Tuning an antibody Fv against an HD Cas3-type domain

Our target, an HD Cas3-type domain-containing protein from Streptomycetaceae: MGLDQHLRETEEEARALTAVLPGPRGAQQEAVAVAARLHDLGKCHGVFQAKLRDGGGDPPEGLLAKSRAPWNNGVSARPHFRHELVSALLLLDGDHWHRPGLDPSLVTYLVATHHGQVRVSVRPEPGEEAGTLLGVREGDRTPSVAVSSGEHFPARRLSPAAPFRPDGRWPALVAALLADPALGPFRLAHLECLVRTADWRSSARHDGPV

Our starting binder, an antibody Fv: VH: QVQLVQSGAEVKKPGSSVKVSCKASGYTVSSSQMHWVRQAPGQGLEWIGYIFPRAGSEEYNQKFKDKATITADESTNTAYMELSSLRSEDTAVYYCARYYRAIYYWGQGTLVTVSS VL: DIQMTQSPSTLSASVGDRVTITCSASSSVNFIHWYQQKPGKAPKLLIYTTSNLQSGVPARFSGSGSGTEFTLTISSLQPDDFATYYCHQIVYLPPTFGQGTKVEVK

The predicted pose of the binder on its target:
């Protein structure tokens, strides 16, 4: 399944979920939908794409969101790689995707945290090389990604250390969201769950077992 | 409105250096990629590199990595490109350009002429 | 590096002609952009993401293609369209331009 198709379908599921559940309204509802559409941008990274293509068969053209075969976690050059960290980097670093009535800090938070592996404090796993953070290396390059909403994320060289340092932009972003009277830890956890559920439901459209 | 205004034309001797400025208005220079592109007389467009200050991210074309240094000053909302060890083949128009969906907003260009 | 090759390098045409310019990438790219440049001026974005017309660009311009092959078409050439056209990929670093296609008066 192509990355663009997956992102569109996940947004559809998020909008369906928020339409029938009590709780998020207005700006929070929109943040969930946009986070769902942007959640897997980091799958553009070559480490993730190489992992998917090792699943067998002739490789399809373009960016993949999922392999046609169960993935193999055997020997991997970067076993701790988290694509959601890449997604968060892409969102932290530009304002071209911002819109009126949308909270970009909330969207970035939801995208980063939707798998539960990126937290307030982001640290390398034991055994990671210097300059690597959750499998994302300083100087890694990502291609440009155009999402179905017309957002374009540029090709770039990644620098994960700066925003995820203790005094970087990521901890500051999280602290601000936790201190927001309209949010706080319980509302944030609920919104995270909605994004995660939307991702699960979109994946289930194309496959029996997940 | 986004505008990029570059410094004026320069005439330089071989071996010297030049620093071209690109003053941005209508947005914050740190918030997106600023690219530099050159065009030698009668020739096509050639990418030099970019800087993305907020991201701590930059990249250079390998051809220019020992020639060009791209910087930005947030306090003046200005990007710079310095060319070192100038040679006659560095004679070209140099453009700054902001990325927005594509390289979309261009400066007016700065002619750098290198002659003995 | 992805090499972008335009064809033709020079094209002679008359007002009213249908003009087609091709751009071939040395390996697959998801999309490309097209620029117009007139002498003494900076390039101007015409089409982004293969087929989307930039605001203020006349409807006679269109783009299409995928993978390694892309086209720019001018349905009925106007006097203002005599210029040099560049294709550009910025999907992968380093970004690369085509060598340009000069459209000139026949």
């Amino acid at each position: 399944m192509g990355l663009d198709q997956h992102l569109r379908e996940t947004e559809e599921e998020a909008r369906a979920l928020t339409a029938v559940l009590p709780g998020p309204r207005g700006a929070q509802q929109e943040a969930v939908a946009v986070a769902a559409r942007l959640h897997d941008l980091g799958k553009c990274h070559g480490v993730f794409q190489a992992k998917l293509r090792d699943g067998g068969g002739d490789p399809p053209e373009g960016l993949l969101a999922k392999s046609r075969a169960p993935w193999n976690n055997g020997v991997s050059a970067r076993p701790h790689f988290r694509h959601e960290l890449v997604s968060a980097l892409l969102l932290l670093d530009g304002d071209h995707w911002h819109r009126p009535g949308l909270d970009p800090s909330l969207v970035t938070y939801l995208v980063a945290t939707h798998h539960g592996q990126v937290r307030v404090s982001v640290r390398p796993e034991p055994g990671e090389e210097a300059g690597t953070l959750l499998g994302v290396r300083e100087g890694d390059r990502t291609p440009s990604v155009a999402v179905s909403s017309g957002e374009h994320f540029p090709a770039r060289r990644l620098s994960p250390a700066a925003p995820f340092r203790p005094d970087g932009r990521w901890p500051a972003l999280v602290a601000a969201l936790l201190a927001d009277p309209a949010l706080g830890p319980f509302r944030l956890a609920h919104l995270e769950c909605l994004v995660r559920t939307a991702d699960w439901r979109s994946s289930a459209r194309h496959d029996g077992p997940v | 409105q986004v505008q990029l205004v570059q410094s004026g034309a320069e005439v330089k001797k071989p071996g010297s250096s030049v620093k071209v400025s690109c003053k941005a208005s209508g947005y914050t220079v740190s918030s997106s990629q600023m690219h530099w592109v050159r065009q030698a007389p009668g020739q096509g467009l050639e990418w030099i590199g970019y800087i993305f200050p907020r991201a701590g991210s930059e990249e250079y074309n390998q051809k220019f990595k020992d020639k060009a240094t791209i910087t930005a000053d947030e306090s003046t909302n200005t990007a710079y490109m310095e060319l070192s060890s100038l040679r006659s083949e560095d004679t070209a128009v140099y453009y700054c350009a902001r990325y927005y969906r594509a390289i979309y907003y261009w400066g007016q260009g700065t002619l750098v002429t290198v002659s003995s | 590096d992805i090499q972008m090759t335009q064809s033709p390098s020079t094209l002679s045409a008359s007002v009213g002609d249908r003009v087609t310019i091709t751009c071939s990438a040395s390996s697959s790219v998801n999309f490309i952009h097209w620029y117009q440049q007139k002498p003494g001026k900076a390039p101007k974005l015409l089409i982004y993401t293969t087929s989307n017309l930039q605001s203020g660009v006349p409807a006679r311009f269109s783009g299409s293609g995928s993978g390694t092959e892309f086209t720019l078409t001018i349905s009925s050439l106007q006097p203002d369209d005599f210029a040099t056209y560049y294709c550009h990929q910025i999907v992968y670093l380093p970004p690369t331009f085509g060598q340009g296609t000069k459209v000139e008066v026949k």

Numbering runs sequentially along each chain, rather than by an antibody scheme. H: and L: mark the heavy and light chains, and unprefixed residues belong to the target. Every binding verdict rests on a predicted interface, so structures and outcomes alike are computed, not measured.

The site has two neighboring parts. One runs from R141 to S159, through strands and loops, and the other includes helical D93, the loop after it and helical R169. At the start, the heavy chain reaches both parts, while the light chain lies mainly along R141 to A146 and H152 to R156.

1. We begin with L:F31->Y in CDR-L1, where the phenylalanine rests against S144 and A146. The binder with this swap is predicted to bind more avidly than the start, and it becomes the running best. Tyrosine keeps the A146 contact and adds a hydrogen bond to S144, although H:Y100 loses touch with H96. The likely benefit is a hydroxyl that satisfies a polar neighbor without giving up the ring.

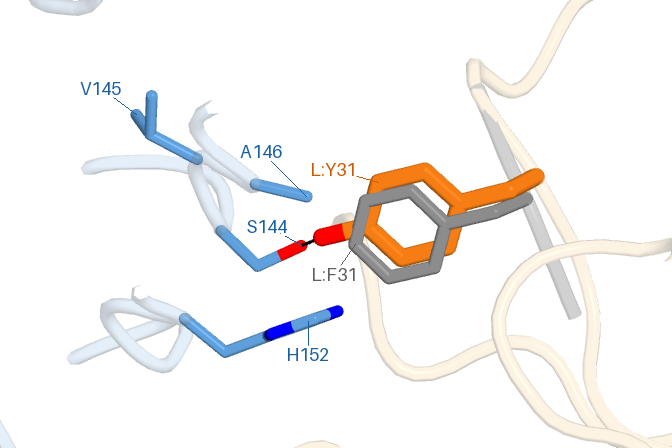
L:F31->Y near S144, V145, A146 and H152, with the old side chain gray, the new one orange and target residues blue. Only one of the repeated predictions is pictured each time, with dashes for its possible hydrogen bonds; the text counts only contacts that most of the models share.

2. Next comes L:L93->A in CDR-L3, where leucine nestles against R141, A155 and R156. Following this swap, the complex shows greatly impaired predicted binding, and we keep the leucine. No reliable pose emerges. Arginines have long hydrocarbon stems, and a methyl group is probably too short to cover them.

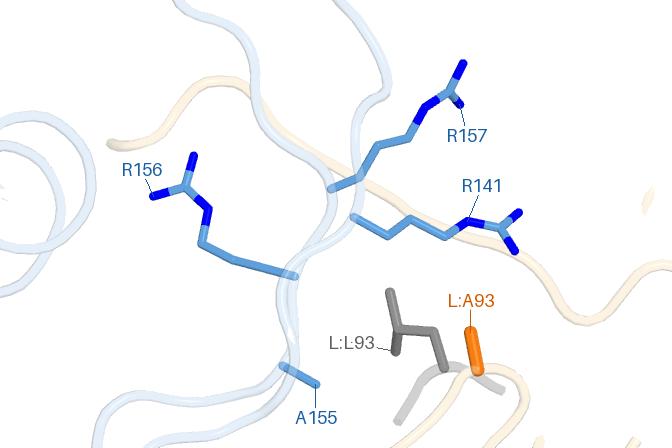
L:L93->A laid onto the earlier pose, with R141, A155, R156 and R157.

3. Now take H:S57->R in CDR-H2, where serine hydrogen-bonds to the backbone of R157. The computed verdict is a large loss, so the serine stays. The model cannot place this variant with confidence. Plausibly, the swap both removes a well-placed hydroxyl and brings a bulky cation toward R156 and R157.

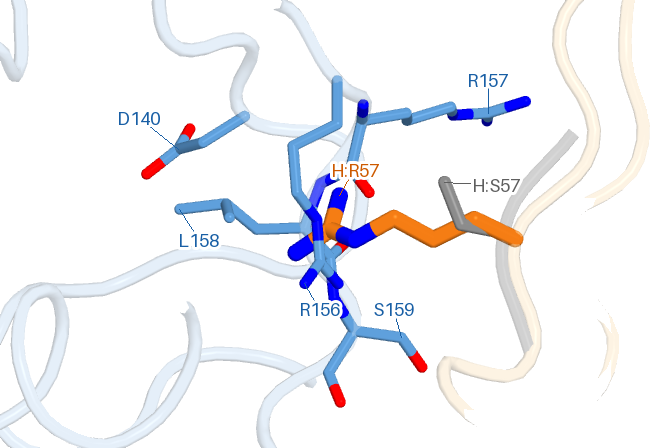
H:S57->R laid onto the earlier pose, with D140, R156, R157, L158 and S159.

4. In the same loop we have H:F52->W, replacing a ring that leans on D93. Relative to the running best, this is predicted to strengthen the association, and we carry it forward. Tryptophan touches D93, G94, P154 and R156 and hydrogen-bonds to the D93 backbone, while H:R54 loses its contacts with D93 and R169. The larger ring seems to pay off by bridging the two parts of the site.

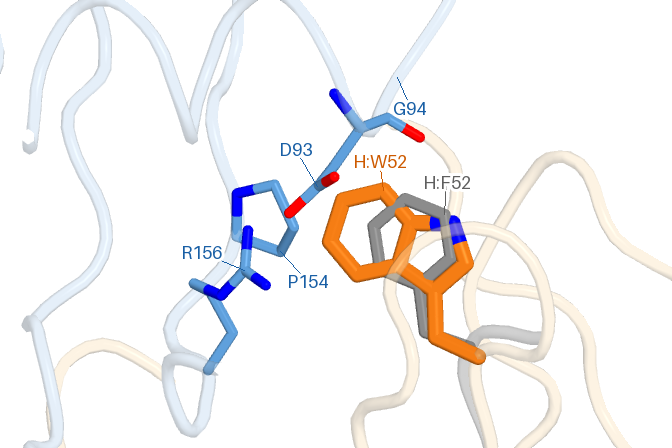
H:F52->W with D93, G94, P154 and R156.

5. This round tries L:N30->D in CDR-L1, where asparagine only grazes G62. If it is introduced, we expect essentially no change in binding, so the running best stands. Aspartate finds no lasting partner. L:Y31 trades A146 for H152, and H:Y50 loses its R156 contact. This position probably lies too far out for the charge to matter.

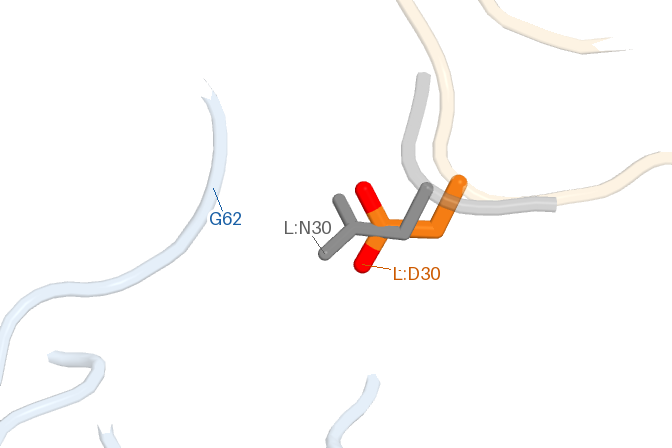
L:N30->D with G62.

6. Here two swaps come together, H:Y99->K/L:Y31->F. The heavy-chain tyrosine, in CDR-H3, lies against P154, and the light-chain one bonds to S144 and touches A146. The model says this binder should bind far less avidly than the running best, and we drop it. It has no dependable pose. Round 1 suggests that losing the L:31 hydroxyl costs something, and lysine offers proline no flat face, but we cannot apportion the damage.

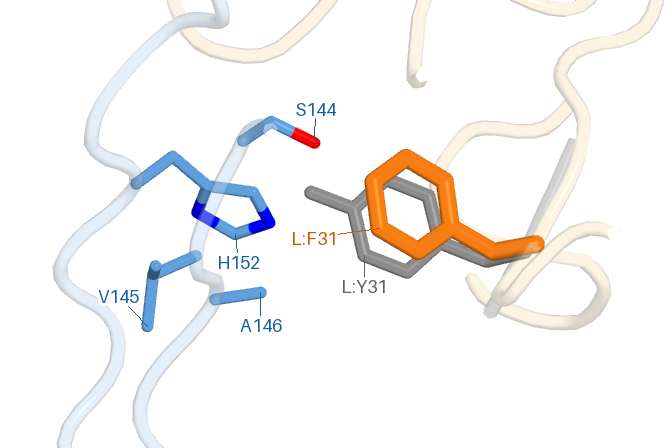
L:Y31->F laid onto the earlier pose, with S144, V145, A146 and H152.

7. We return to L:L93->A, now with H:W52 in place, again replacing the leucine that meets R141, A155 and R156. Following the swap, predicted binding is plainly impaired, and leucine is retained. This time there is a pose to inspect: alanine merely brushes R141, while H:E59 gains some contact with that arginine. Both backgrounds suggest that this spot needs nonpolar bulk.

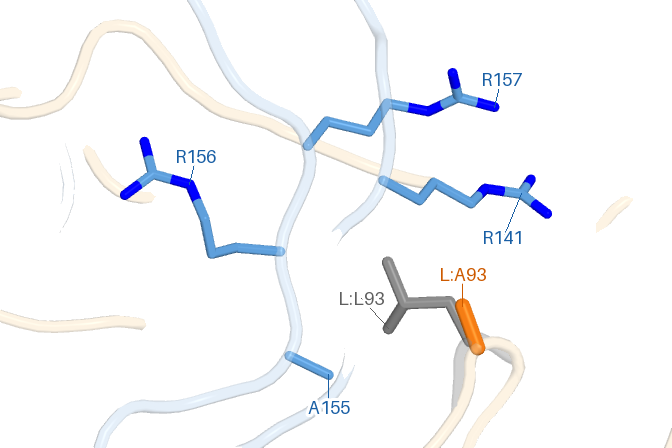
L:L93->A with R141, A155, R156 and R157.

8. Consider H:A55->G/L:V91->K. The CDR-H2 alanine touches D93, and the CDR-L3 valine makes a backbone-to-backbone hydrogen bond with S144. The computed verdict is a large loss, and neither swap is kept. No trustworthy pose results. Glycine removes a methyl and may loosen its loop, while lysine adds charge near an arginine-rich surface; either could contribute.

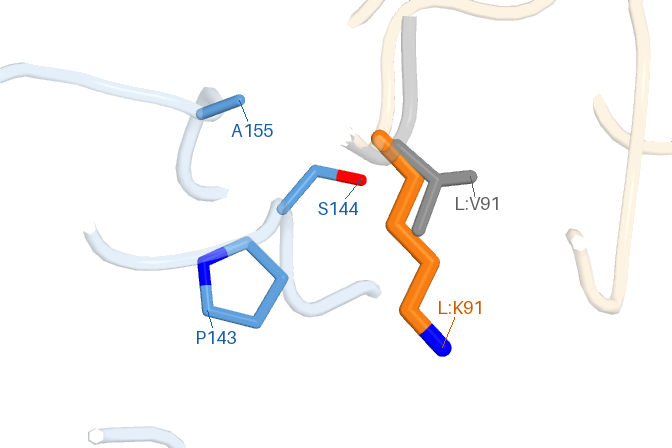
L:V91->K laid onto the earlier pose, with P143, S144 and A155.

9. Now H:A55->L changes that alanine beside D93 on its own. Relative to the running best, it is predicted to weaken the association sharply, so alanine stays. Leucine still touches D93, and H:R101 even gains a backbone hydrogen bond with H152. The contacts do not explain the loss, though a large greasy group may sit poorly beside a carboxylate.

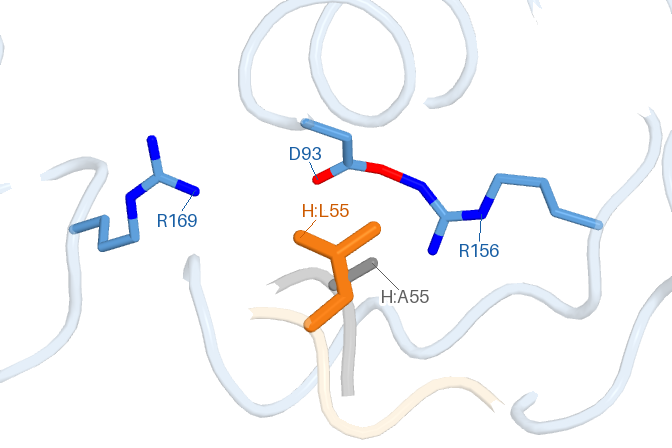
H:A55->L with D93, R156 and R169.

10. With H:S57->A we revisit the serine that bonds to the R157 backbone. If this swap is introduced, the predicted verdict is severe impairment, and we leave it behind. Alanine touches R157 but cannot make that bond, and H:W52 loses contact with G94. Since both a small and a large replacement fare badly, the missing hydroxyl is the likeliest common cause.

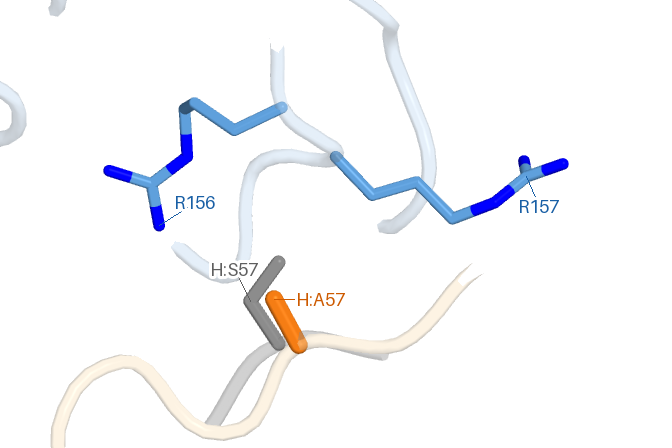
H:S57->A with R156 and R157.

11. Next is H:E58->W/H:E59->D in CDR-H2. The first glutamate skims R157, and the second forms salt bridges with R141 and R157. This binder is expected to bind about as avidly as the running best, which we retain. Aspartate keeps only the R141 salt bridge, both new residues lie against R157, and H:W52 loses G94. Added contact may offset the lost bridge, but neither swap is tested alone.

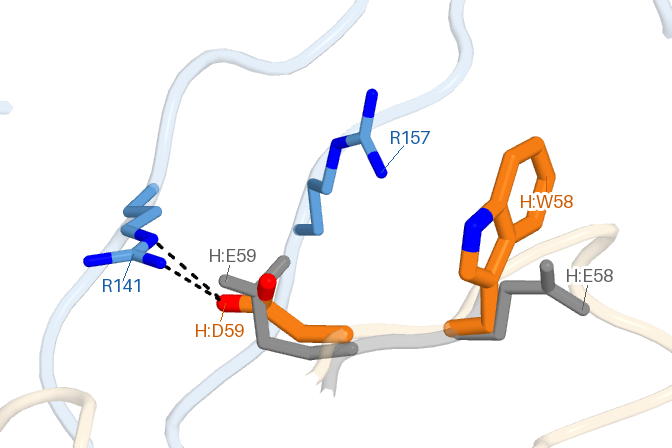
H:E58->W/H:E59->D with R141 and R157.

12. We turn to H:Y99->W, replacing the ring that rests on P154. Following this swap, the complex shows impaired binding in the model, so tyrosine stays. Tryptophan reaches H96, H152 and F153 as well as P154. The contacts alone do not account for the result; perhaps the larger ring fits awkwardly. Touching more of the target need not mean fitting it better.

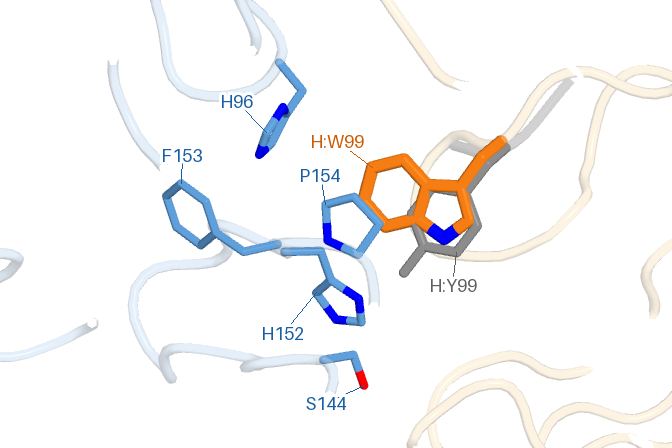
H:Y99->W with H96, S144, H152, F153 and P154.

13. Take H:Y50->W/H:E59->Y, both in CDR-H2. The tyrosine lies against R156 and bonds to the R157 backbone, while the glutamate pairs with R141 and R157. The computed verdict is a large loss, and the running best stands. The pose is too uncertain to read. Removing a hydroxyl and a negative charge probably leaves this basic patch short of partners, though their effects cannot be separated.

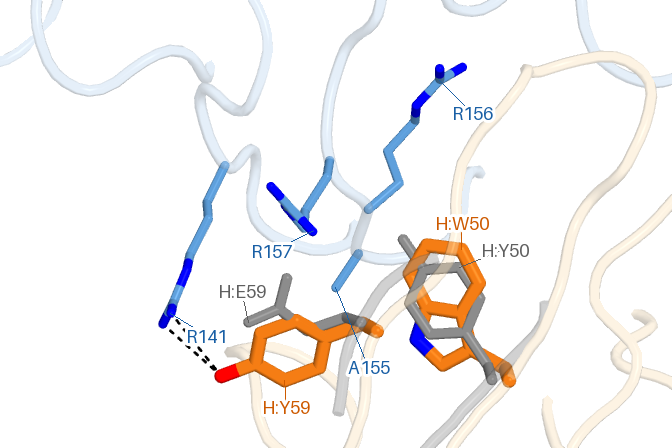
H:Y50->W/H:E59->Y with R141, A155, R156 and R157.

14. This round pairs H:G56->I/L:V91->K. The CDR-H2 glycine just reaches S159, and the valine shares its backbone bond with S144. Relative to the running best, the pair is predicted to weaken the association, and we discard it. Isoleucine only grazes S159 and A162. Lysine keeps the backbone bond, adds another hydrogen bond to the S144 backbone and touches P143. Elsewhere, contacts with D93 and H96 appear, while H:R101 loses H152 and L:Y31 loses A146. None of this clearly explains the loss, though replacing glycine might strain its loop.

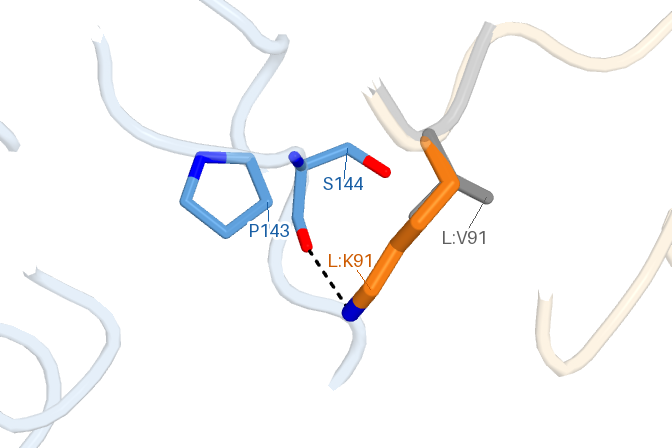
L:V91->K with P143 and S144.

15. Now we try L:Y48->P/L:I90->D. The framework tyrosine brushes H152, and the CDR-L3 isoleucine brushes S144 and A155. If both swaps are introduced, the predicted verdict is improvement, and this becomes the running best. Proline makes no stable target contact, and aspartate remains only marginally in touch with S144 and A155. Direct contacts do not explain the gain. Loop positioning or overall charge could matter, but neither swap can claim the credit.

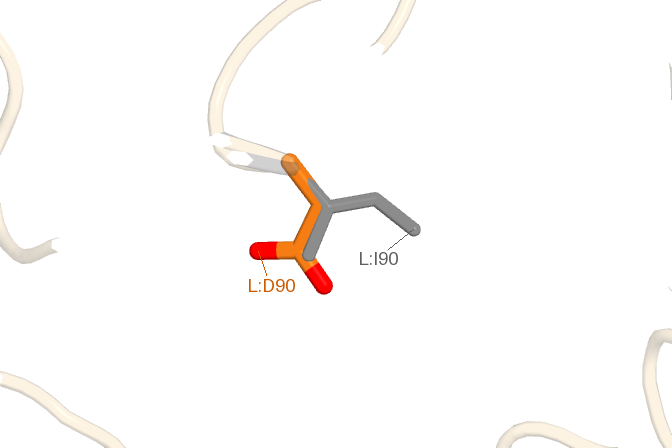
L:I90->D, with no target residue close enough to be drawn.

16. Next comes L:S28->D/L:Y92->R. The CDR-L1 serine is at the fringe of E61, and the CDR-L3 tyrosine lies on P143. This binder is predicted to bind far less avidly than the running best, so we keep neither swap. The pose moves, aspartate sits near the like-charged E61, and arginine only skims P143 and A155. Both repulsion and the loss of a ring against proline are plausible causes.

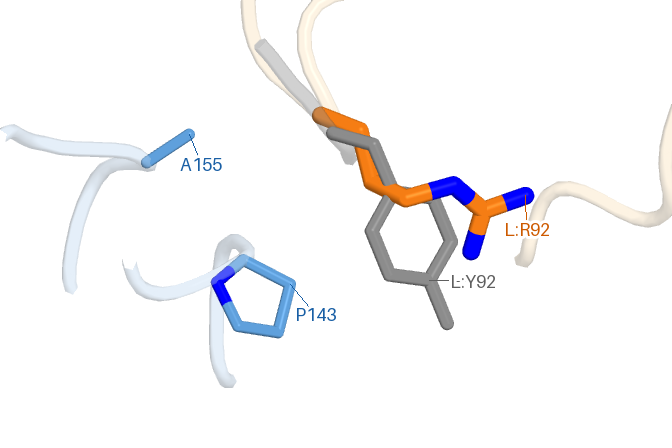
L:Y92->R with P143 and A155.

17. Here we apply H:W52->F to the tryptophan spanning D93, G94, P154 and R156. Following this reversal, predicted binding is impaired, and tryptophan stays. Phenylalanine reaches only D93, although L:Y31 picks up H152. This mirrors round 4 and supports the idea that the larger ring helps by bridging the site.

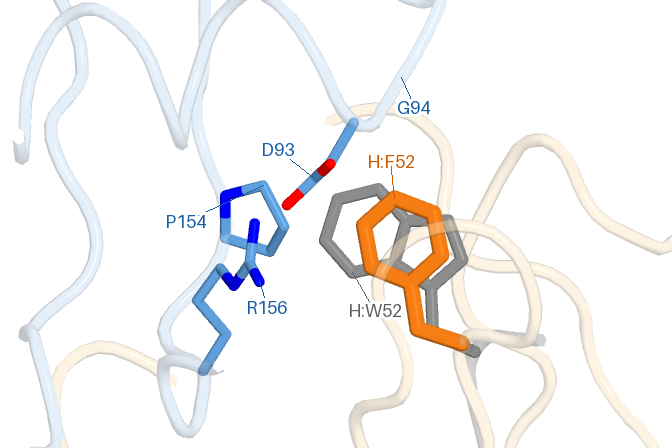
H:W52->F with D93, G94, P154 and R156.

The best design overall comes from round 15 and carries H:F52->W/L:F31->Y/L:Y48->P/L:I90->D. It is predicted to bind far better than the start, and its interface is modelled with confidence.

Its sequences: VH: QVQLVQSGAEVKKPGSSVKVSCKASGYTVSSSQMHWVRQAPGQGLEWIGYIWPRAGSEEYNQKFKDKATITADESTNTAYMELSSLRSEDTAVYYCARYYRAIYYWGQGTLVTVSS VL: DIQMTQSPSTLSASVGDRVTITCSASSSVNYIHWYQQKPGKAPKLLIPTTSNLQSGVPARFSGSGSGTEFTLTISSLQPDDFATYYCHQDVYLPPTFGQGTKVEVK

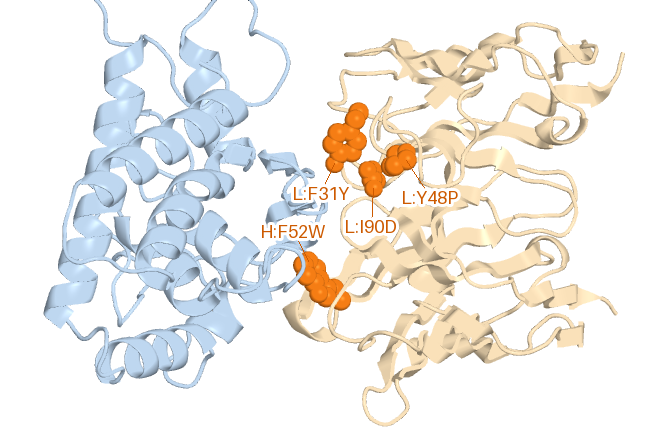
The whole final complex, with the target pale blue, the binder pale orange and side chains that differ from the start as orange spheres.

So what does this target want? The predictions favor tryptophan at H:52 to span D93, G94, P154 and R156, tyrosine at L:31 to bond with S144, serine at H:57 to bond with the R157 backbone, and leucine at L:93 to cover R141, A155 and R156. They prefer alanine to leucine at H:55, and tyrosine to tryptophan at H:99.

Evidence from paired swaps is less direct, but it favors keeping H:Y50 by R156 and R157, an acid at H:59 facing R141, and L:Y92 on P143. L:P48 and L:D90 are supported only as a pair. The predictions discourage stripping the anchoring hydroxyls, shrinking H:52 or L:93, and adding bulk merely to gain contacts. Every variant with a new lysine or arginine also fares worse in the model, though most carry a second swap, so be wary of adding positive charge against this arginine-rich site.